Researcher: How does a binder grip a surface where methionine, alanine and tyrosine lie among charged side chains? That is the problem on this Helicobacter dihydroneopterin aldolase/epimerase domain-containing protein.

The target sequence: MPQSYEIVLENLSTQVIIGTLPSERERAQRVRIEAYICYERDGEAFLDYAQVRESIITHLQQARYYLLEEACDGVVAMLCARFPLITKLTLTLKKPDIFQDCCVGIRKSYP

The starting 94-residue minibinder: NERERRRREFRLFAFIFFIMRRVLRRHPRNPHAKELRPAFRQFQKVFAQFLEVREERGEGGDDGEEEELEELIRRVLKKAARLLKALAEKAENQ

Here is the predicted structure of the unmutated complex.
């Protein structure tokens, strides 16, 4: 019988170019990442959380998205294409440094 | 330039991926959804191949293999577009 598991990625941070403002296009800012990724195992296949983590960071650093919504869409599509064991995921991307009194972000669920 | 073209291609793949997924979720019993499901699975495999070739292409990949993959991509996208168009036309005629 297949067994279901969930990778929990919390407090992941990296510096990325993201946003529409001129300063945002020229200077990387901190993005905080949370991901909860369900997968099923049948046999020895598994979802490697180190590869998932590295893929998210590399993708965001290379893509230089304008909108957080675009970044969420792109990361989710990339993860689902690279890791076919994924059955369900929730991704949150935040810009913690743009307001003094809150941390704002966008969350996307798949499917 | 090559980097910008790769970004546009990725965005097209992501866009088509989510459209096909949304159609399959919203219209599971539609006859065209039954054809779309295997096309979606093939699209996903081709998308994964595209991502893998991109990583290797940073080192100067084989142009012949890239042309074959690009041709496969076009065929899969054309089939997906035809199926999505058929679904849209049927919805408007009802």
């Amino acid at each position: 019988m297949p067994q279901s598991y969930e990778i929990v990625l919390e407090n992941l941070s990296t510096q990325v170019i993201i946003g529409t403002l001129p300063s945002e296009r020229e200077r990387a800012q901190r993005v905080r990442i949370e991901a909860y990724i369900c997968y099923e195992r049948d046999g020895e296949a598994f979802l490697d959380y180190a590869q998932v983590r590295e893929s998210i960071i590399t993708h965001l650093q290379q893509a230089r998205y304008y909108l957080l919504e675009e970044a969420c869409d792109g990361v989710v599509a990339m993860l689902c294409a690279r890791f076919p064991l994924i059955t369900k995921l929730t991704l949150t991307l935040k810009k913690p440094d743009i307001f003094q009194d809150c941390c704002v972000g966008i969350r996307k669920s798949y499917p | 330039n090559e980097r910008e073209r790769r970004r546009r291609e990725f965005r097209l793949f992501a866009f088509i991926f989510f459209i096909m997924r949304r159609v399959l979720r919203r219209h599971p019993r539609n006859p065209h959804a039954k054809e779309l499901r295997p096309a979606f699975r093939q699209f996903q495999k081709v998308f994964a191949q595209f991502l893998e070739v991109r990583e290797e292409r940073g080192e100067g990949g084989d142009d012949g293999e890239e042309e074959e993959l690009e041709e496969l991509i076009r065929r899969v996208l054309k089939k997906a577009a035809r199926l999505l168009k058929a679904l849209a036309e049927k919805a408007e005629n009802q």

Modeller: Every structure and binding effect here is a computational prediction, with no experimental measurement behind it. The binder presents two helices. The first lays F10, F17 and F18 against a largely helical target surface, while the second brings F47, L51 and E55 alongside. Each trial is compared with the parent sequence, the best design so far.

Researcher: Is predicted binding lower or higher after L51I and G58E?

Modeller: Much higher. In the second helix, L51 touches target M78 and R82, whereas I51 keeps only M78. Glycine 58 has no steady contact, but glutamate rests against target Q62 and should also favor a helix. Either substitution could be responsible, and both enter the parent sequence.

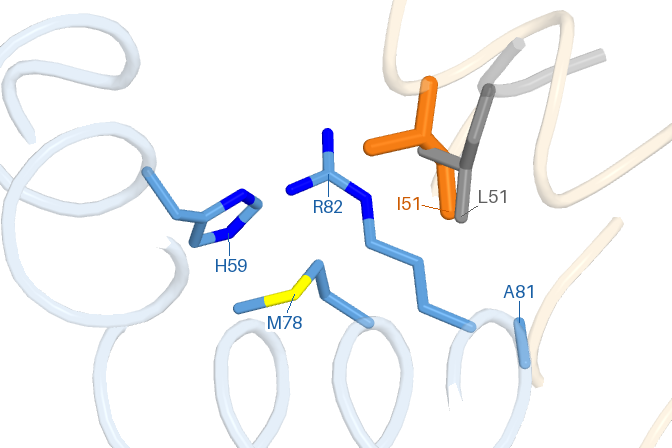
L51I near target H59, M78, A81 and R82, with the old side chain gray, the new one orange and target residues blue. Dashes in these pictures mark polar contacts in a single prediction; the text counts only contacts that most of the models share.

Researcher: What's the verdict on R11Y with E59S?

Modeller: Unfavorable, with weaker predicted binding. Y11, in the first helix, leans on target E70, which arginine only grazed, while S59 loses a faint contact with target Q62. Removing a positive charge near E70 might cost something, but the contacts give no clear explanation.

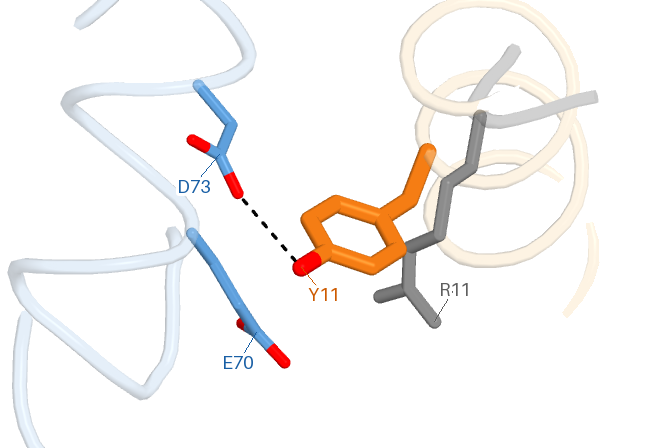
R11Y beside target E70 and D73.

Researcher: Is binding better after F10K and R25Q, or not?

Modeller: It is predicted to be far worse, with no reliable bound arrangement. In the parent sequence, F10 sits against target H59 and G74, while R25 just brushes target P111. Putting a charge where a ring covers the target helix seems the likelier problem.

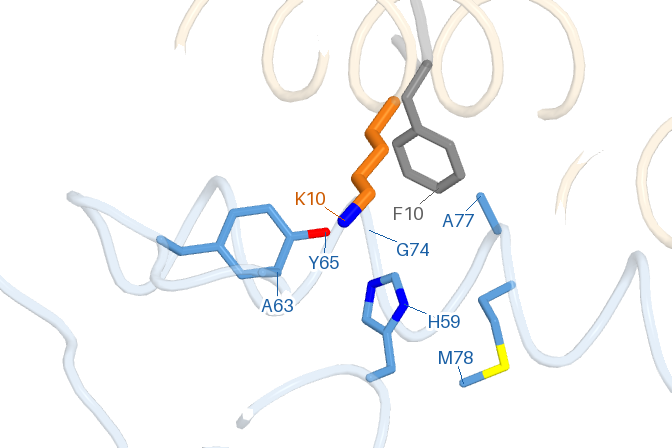
F10K among target H59, G74, A77 and M78.

Researcher: Is F18W with A48D a gain or a loss?

Modeller: Seemingly a large loss, as the prediction finds no dependable pose. F18 fits against target V76, A77, C80 and Y110, where tryptophan may be too bulky. A48 touches target R82, which could attract aspartate, but aspartate is also a poor helix former.

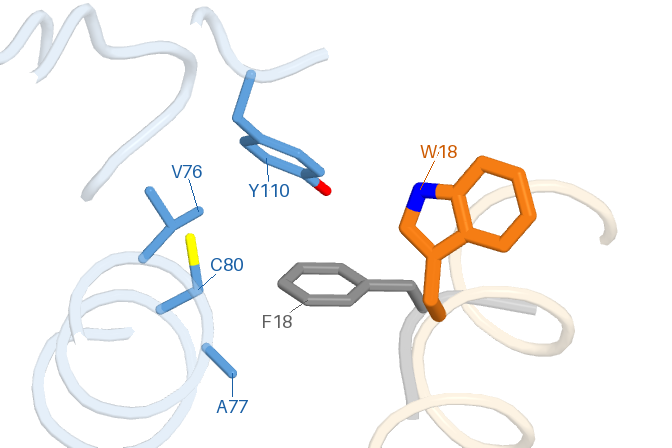
F18W laid onto the parent pose, with target V76, A77, C80 and Y110.

Researcher: Do R3Y and A48S leave affinity intact?

Modeller: No, predicted affinity drops. Y3 removes a like-charge pairing with target R64, hydrogen-bonds to the backbone of target A63 and R64, and rests on target Y66. S48 still touches target R82. Binder F18 loses target C80, but otherwise the contacts look attractive and don't explain the drop.

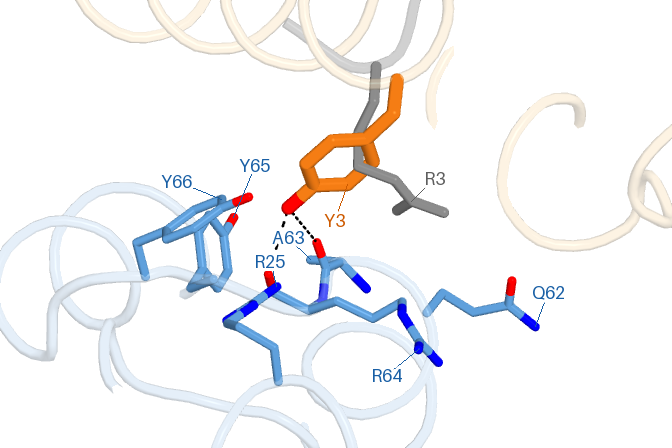
R3Y beside target A63, R64, Y65 and Y66.

Researcher: Could R11N with E59K boost binding?

Modeller: Yes, it is predicted to. R11 only skims target E70, whereas the shorter asparagine hydrogen-bonds to it. K59 remains peripheral, just reaching target T58 and Q62. The new bond is a plausible cause, though the charge reversal at 59 may contribute. Both join the parent sequence.

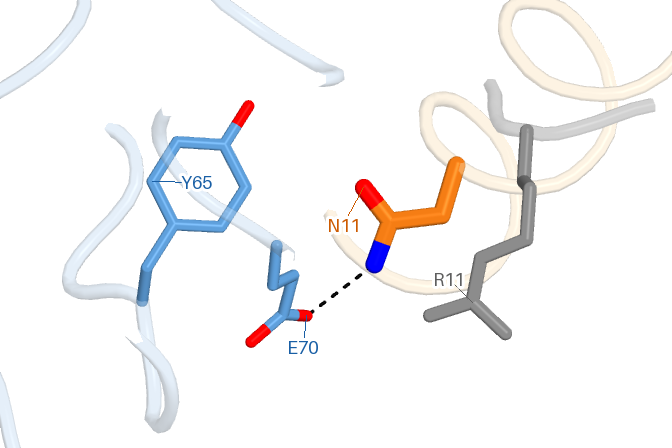
R11N beside target Y65 and E70.

Researcher: Is binding lower or higher after E55K and E58W?

Modeller: Far lower in the prediction, which yields no trustworthy complex. In the parent sequence, E55 forms a salt bridge with target R82 and contacts target T58 and Q62, while E58 also lies against Q62. Lysine would turn the attraction to R82 into repulsion, and tryptophan adds bulk nearby.

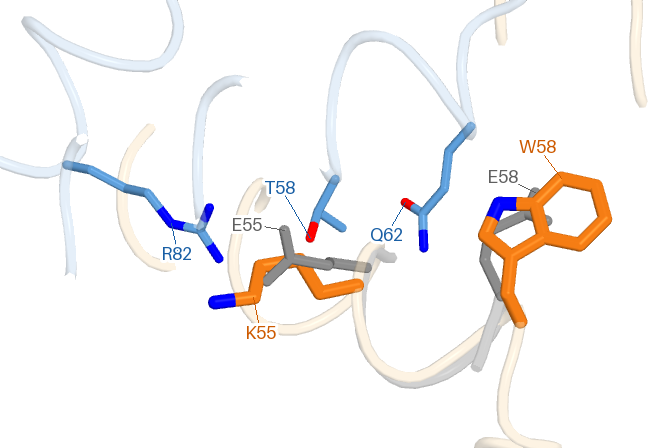
E55K and E58W laid onto the parent pose, with target T58, Q62 and R82.

Researcher: And the verdict on R25E with E55K?

Modeller: Strongly unfavorable, again without a credible predicted pose. R25 rests on target P111 in the parent sequence, so its replacement may matter. Still, two large losses share E55K, which suggests that a positive charge facing target R82 is harmful.

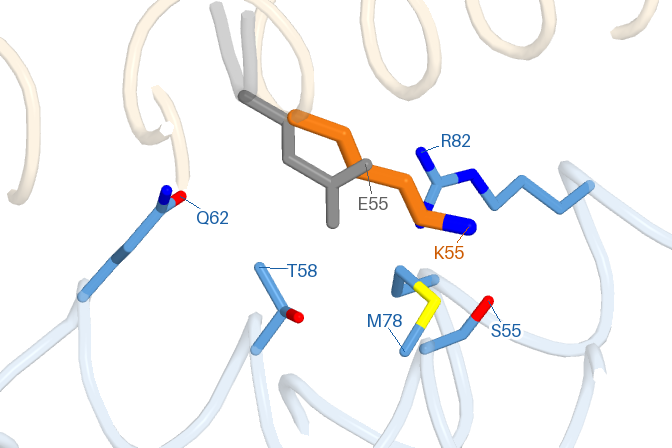
E55K laid onto the parent pose, with target T58, Q62, M78 and R82.

Researcher: Is binding better after F17A and E52D?

Modeller: No, it is computed to be much worse, and the placement becomes uncertain. Alanine removes the ring that covers target C80. Aspartate keeps the charge of E52, but may be too short for its salt bridge with target R82.

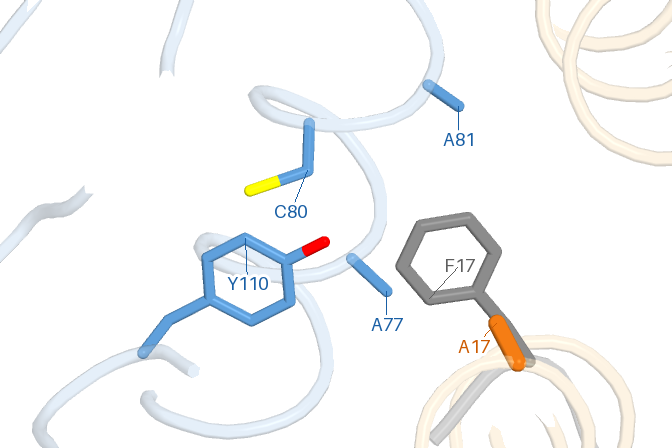
F17A laid onto the parent pose, with target A77, C80, A81 and Y110.

Researcher: Is F10L with F47I a gain or a loss?

Modeller: Seemingly a heavy loss, with no convincing docked model. F10 meets target H59 and G74, and F47, on the second helix, meets target A81. Both replacements stay hydrophobic, so shape probably matters: flat rings may cover small glycine and alanine residues better than branched chains do.

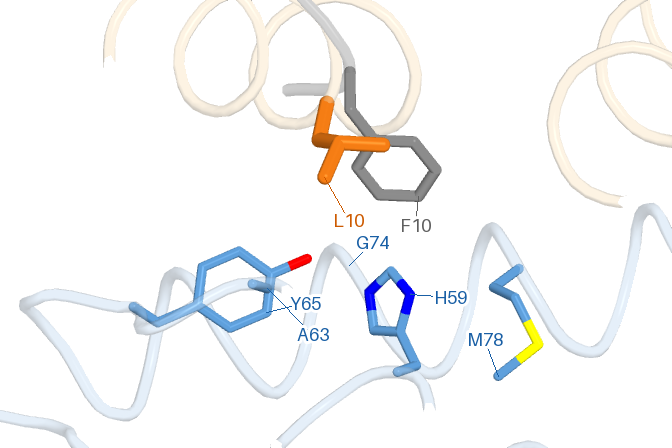
F10L laid onto the parent pose, with target H59, Y65, G74 and M78.

Researcher: Does affinity survive R25L and I51F intact?

Modeller: No, it is predicted to fall. L25 leaves target P111 and only grazes target E40 and T87. Where I51 now touches target M78 and R82, phenylalanine reaches H59, A77, M78 and A81. The pose shifts, so the ring may win those contacts by displacing the binder.

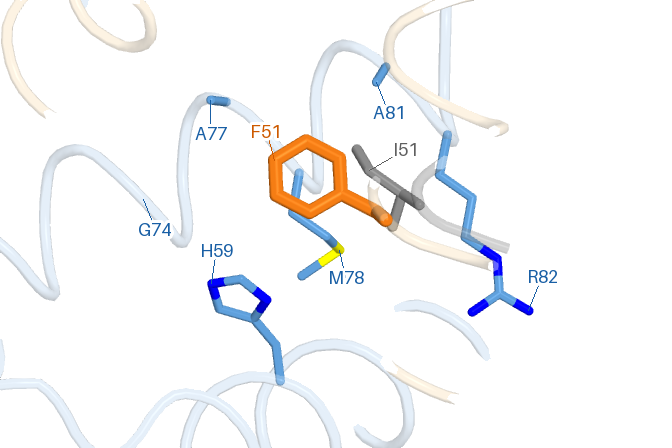
I51F among target H59, A77, M78, A81 and R82.

Researcher: Could R3Q with E55N strengthen binding?

Modeller: No, the prediction is weaker binding. Q3 replaces the like-charge pairing with a hydrogen bond to target R64. N55, however, loses the salt bridge and hardly reaches target T58, Q62 or R82. That loss probably outweighs any benefit at position 3.

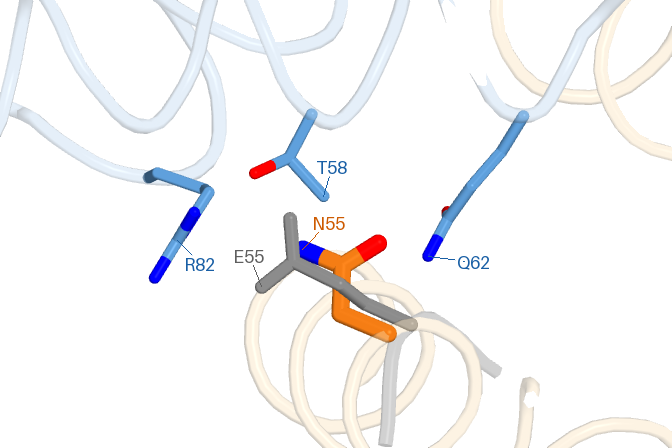
E55N beside target T58, Q62 and R82.

Researcher: Is binding lower or higher with F18V and E55G?

Modeller: Much lower, by prediction, and no pose is reliable. In the parent sequence, F18 spans target D73, V76, A77, K108 and Y110, and valine may be too short for that patch. Glycine removes the salt bridge to target R82 and may loosen the second helix.

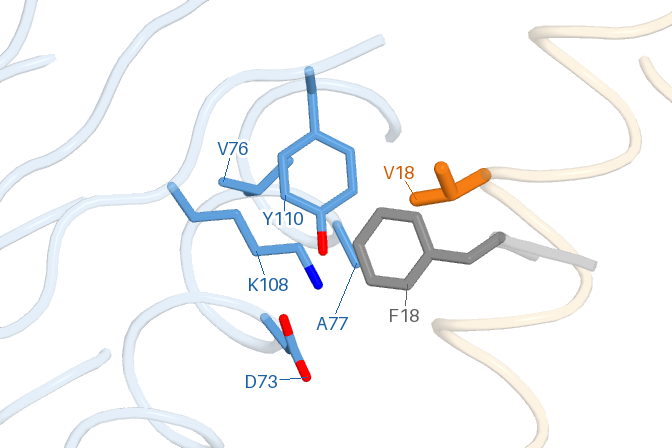
F18V laid onto the parent pose, with target D73, V76, A77, K108 and Y110.

Researcher: What's the verdict on E4V and K59N?

Modeller: Very unfavorable for predicted binding. Valine cannot keep the hydrogen bond from E4 to target Y66, and N59 loses lysine's light touch on target T58 and Q62. Binder E52 also loses its salt bridge with target R82. These modest changes only partly explain so large a drop.

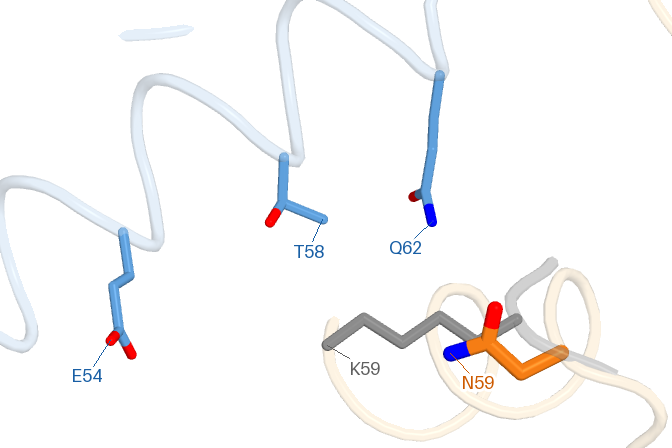
K59N near target E54, T58 and Q62.

Researcher: Is binding better after N11S and Q44A, or not?

Modeller: It is modelled as worse. S11 loses the hydrogen bond to target E70, and A44 loses glutamine's bond to the backbone of target C80, merely brushing target A81. Both are probably too short. The bridge from binder E52 to target R82 also disappears.

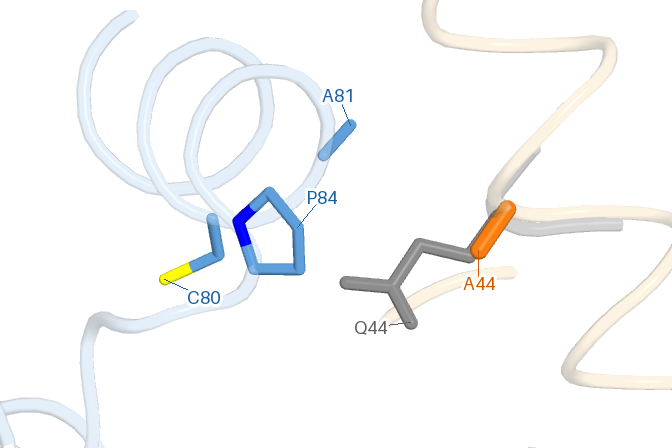
Q44A near target C80, A81 and P84.

Researcher: Is F10Y with F18L a gain or a loss?

Modeller: Seemingly a gain in predicted binding. Y10 keeps the ring against target H59 and G74 and adds hydrogen bonds to the backbone of G74 and M78, plausibly through its hydroxyl. L18 gives up target D73 and K108 but retains V76, A77 and Y110, with a backbone hydrogen bond to Y110. Binder R21 gains a bond to the backbone of target I86 while losing one to Y110, and binder Q44 loses its bond to target C80. The credit cannot be divided, and both substitutions are kept.

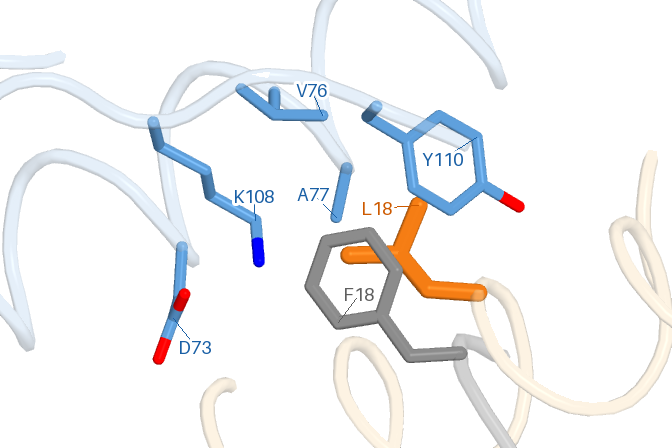
F18L among target D73, V76, A77, K108 and Y110.

Researcher: Which design is best overall?

Modeller: That last one, carrying F10Y, R11N, F18L, L51I, G58E and E59K. It is predicted to bind far better than the start, with a confidently modelled interface.

Its sequence: NERERRRREYNLFAFIFLIMRRVLRRHPRNPHAKELRPAFRQFQKVFAQFIEVREEREKGGDDGEEEELEELIRRVLKKAARLLKALAEKAENQ

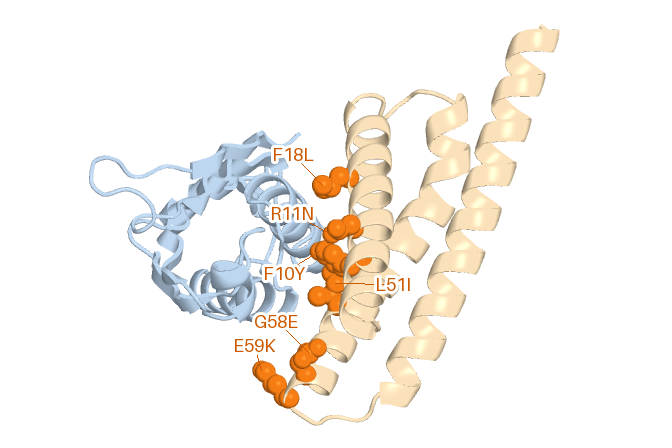
The final complex, with the target pale blue, the binder pale orange and side chains that differ from the start as orange spheres.

Researcher: So what does this target want from a binder?

Modeller: Substitutions come in pairs, so each preference is an inference. The predictions favor a hydrophobic core over the target helix from G74 to A81: an aromatic ring at binder position 10, with tyrosine able to reach the backbone, phenylalanine at 17 and 47, leucine or phenylalanine at 18, and isoleucine at 51.

Around that core, they favor polar side chains of suitable reach: N11 for target E70, E4 for target Y66, Q44 for the backbone near target A81, E58 against target Q62, and especially E55 opposite target R82. They disfavor lysine, asparagine or glycine at 55, loss of the core rings at 10, 17 and 47, tryptophan or valine at 18, and extra bulk at 51, even when it adds contacts.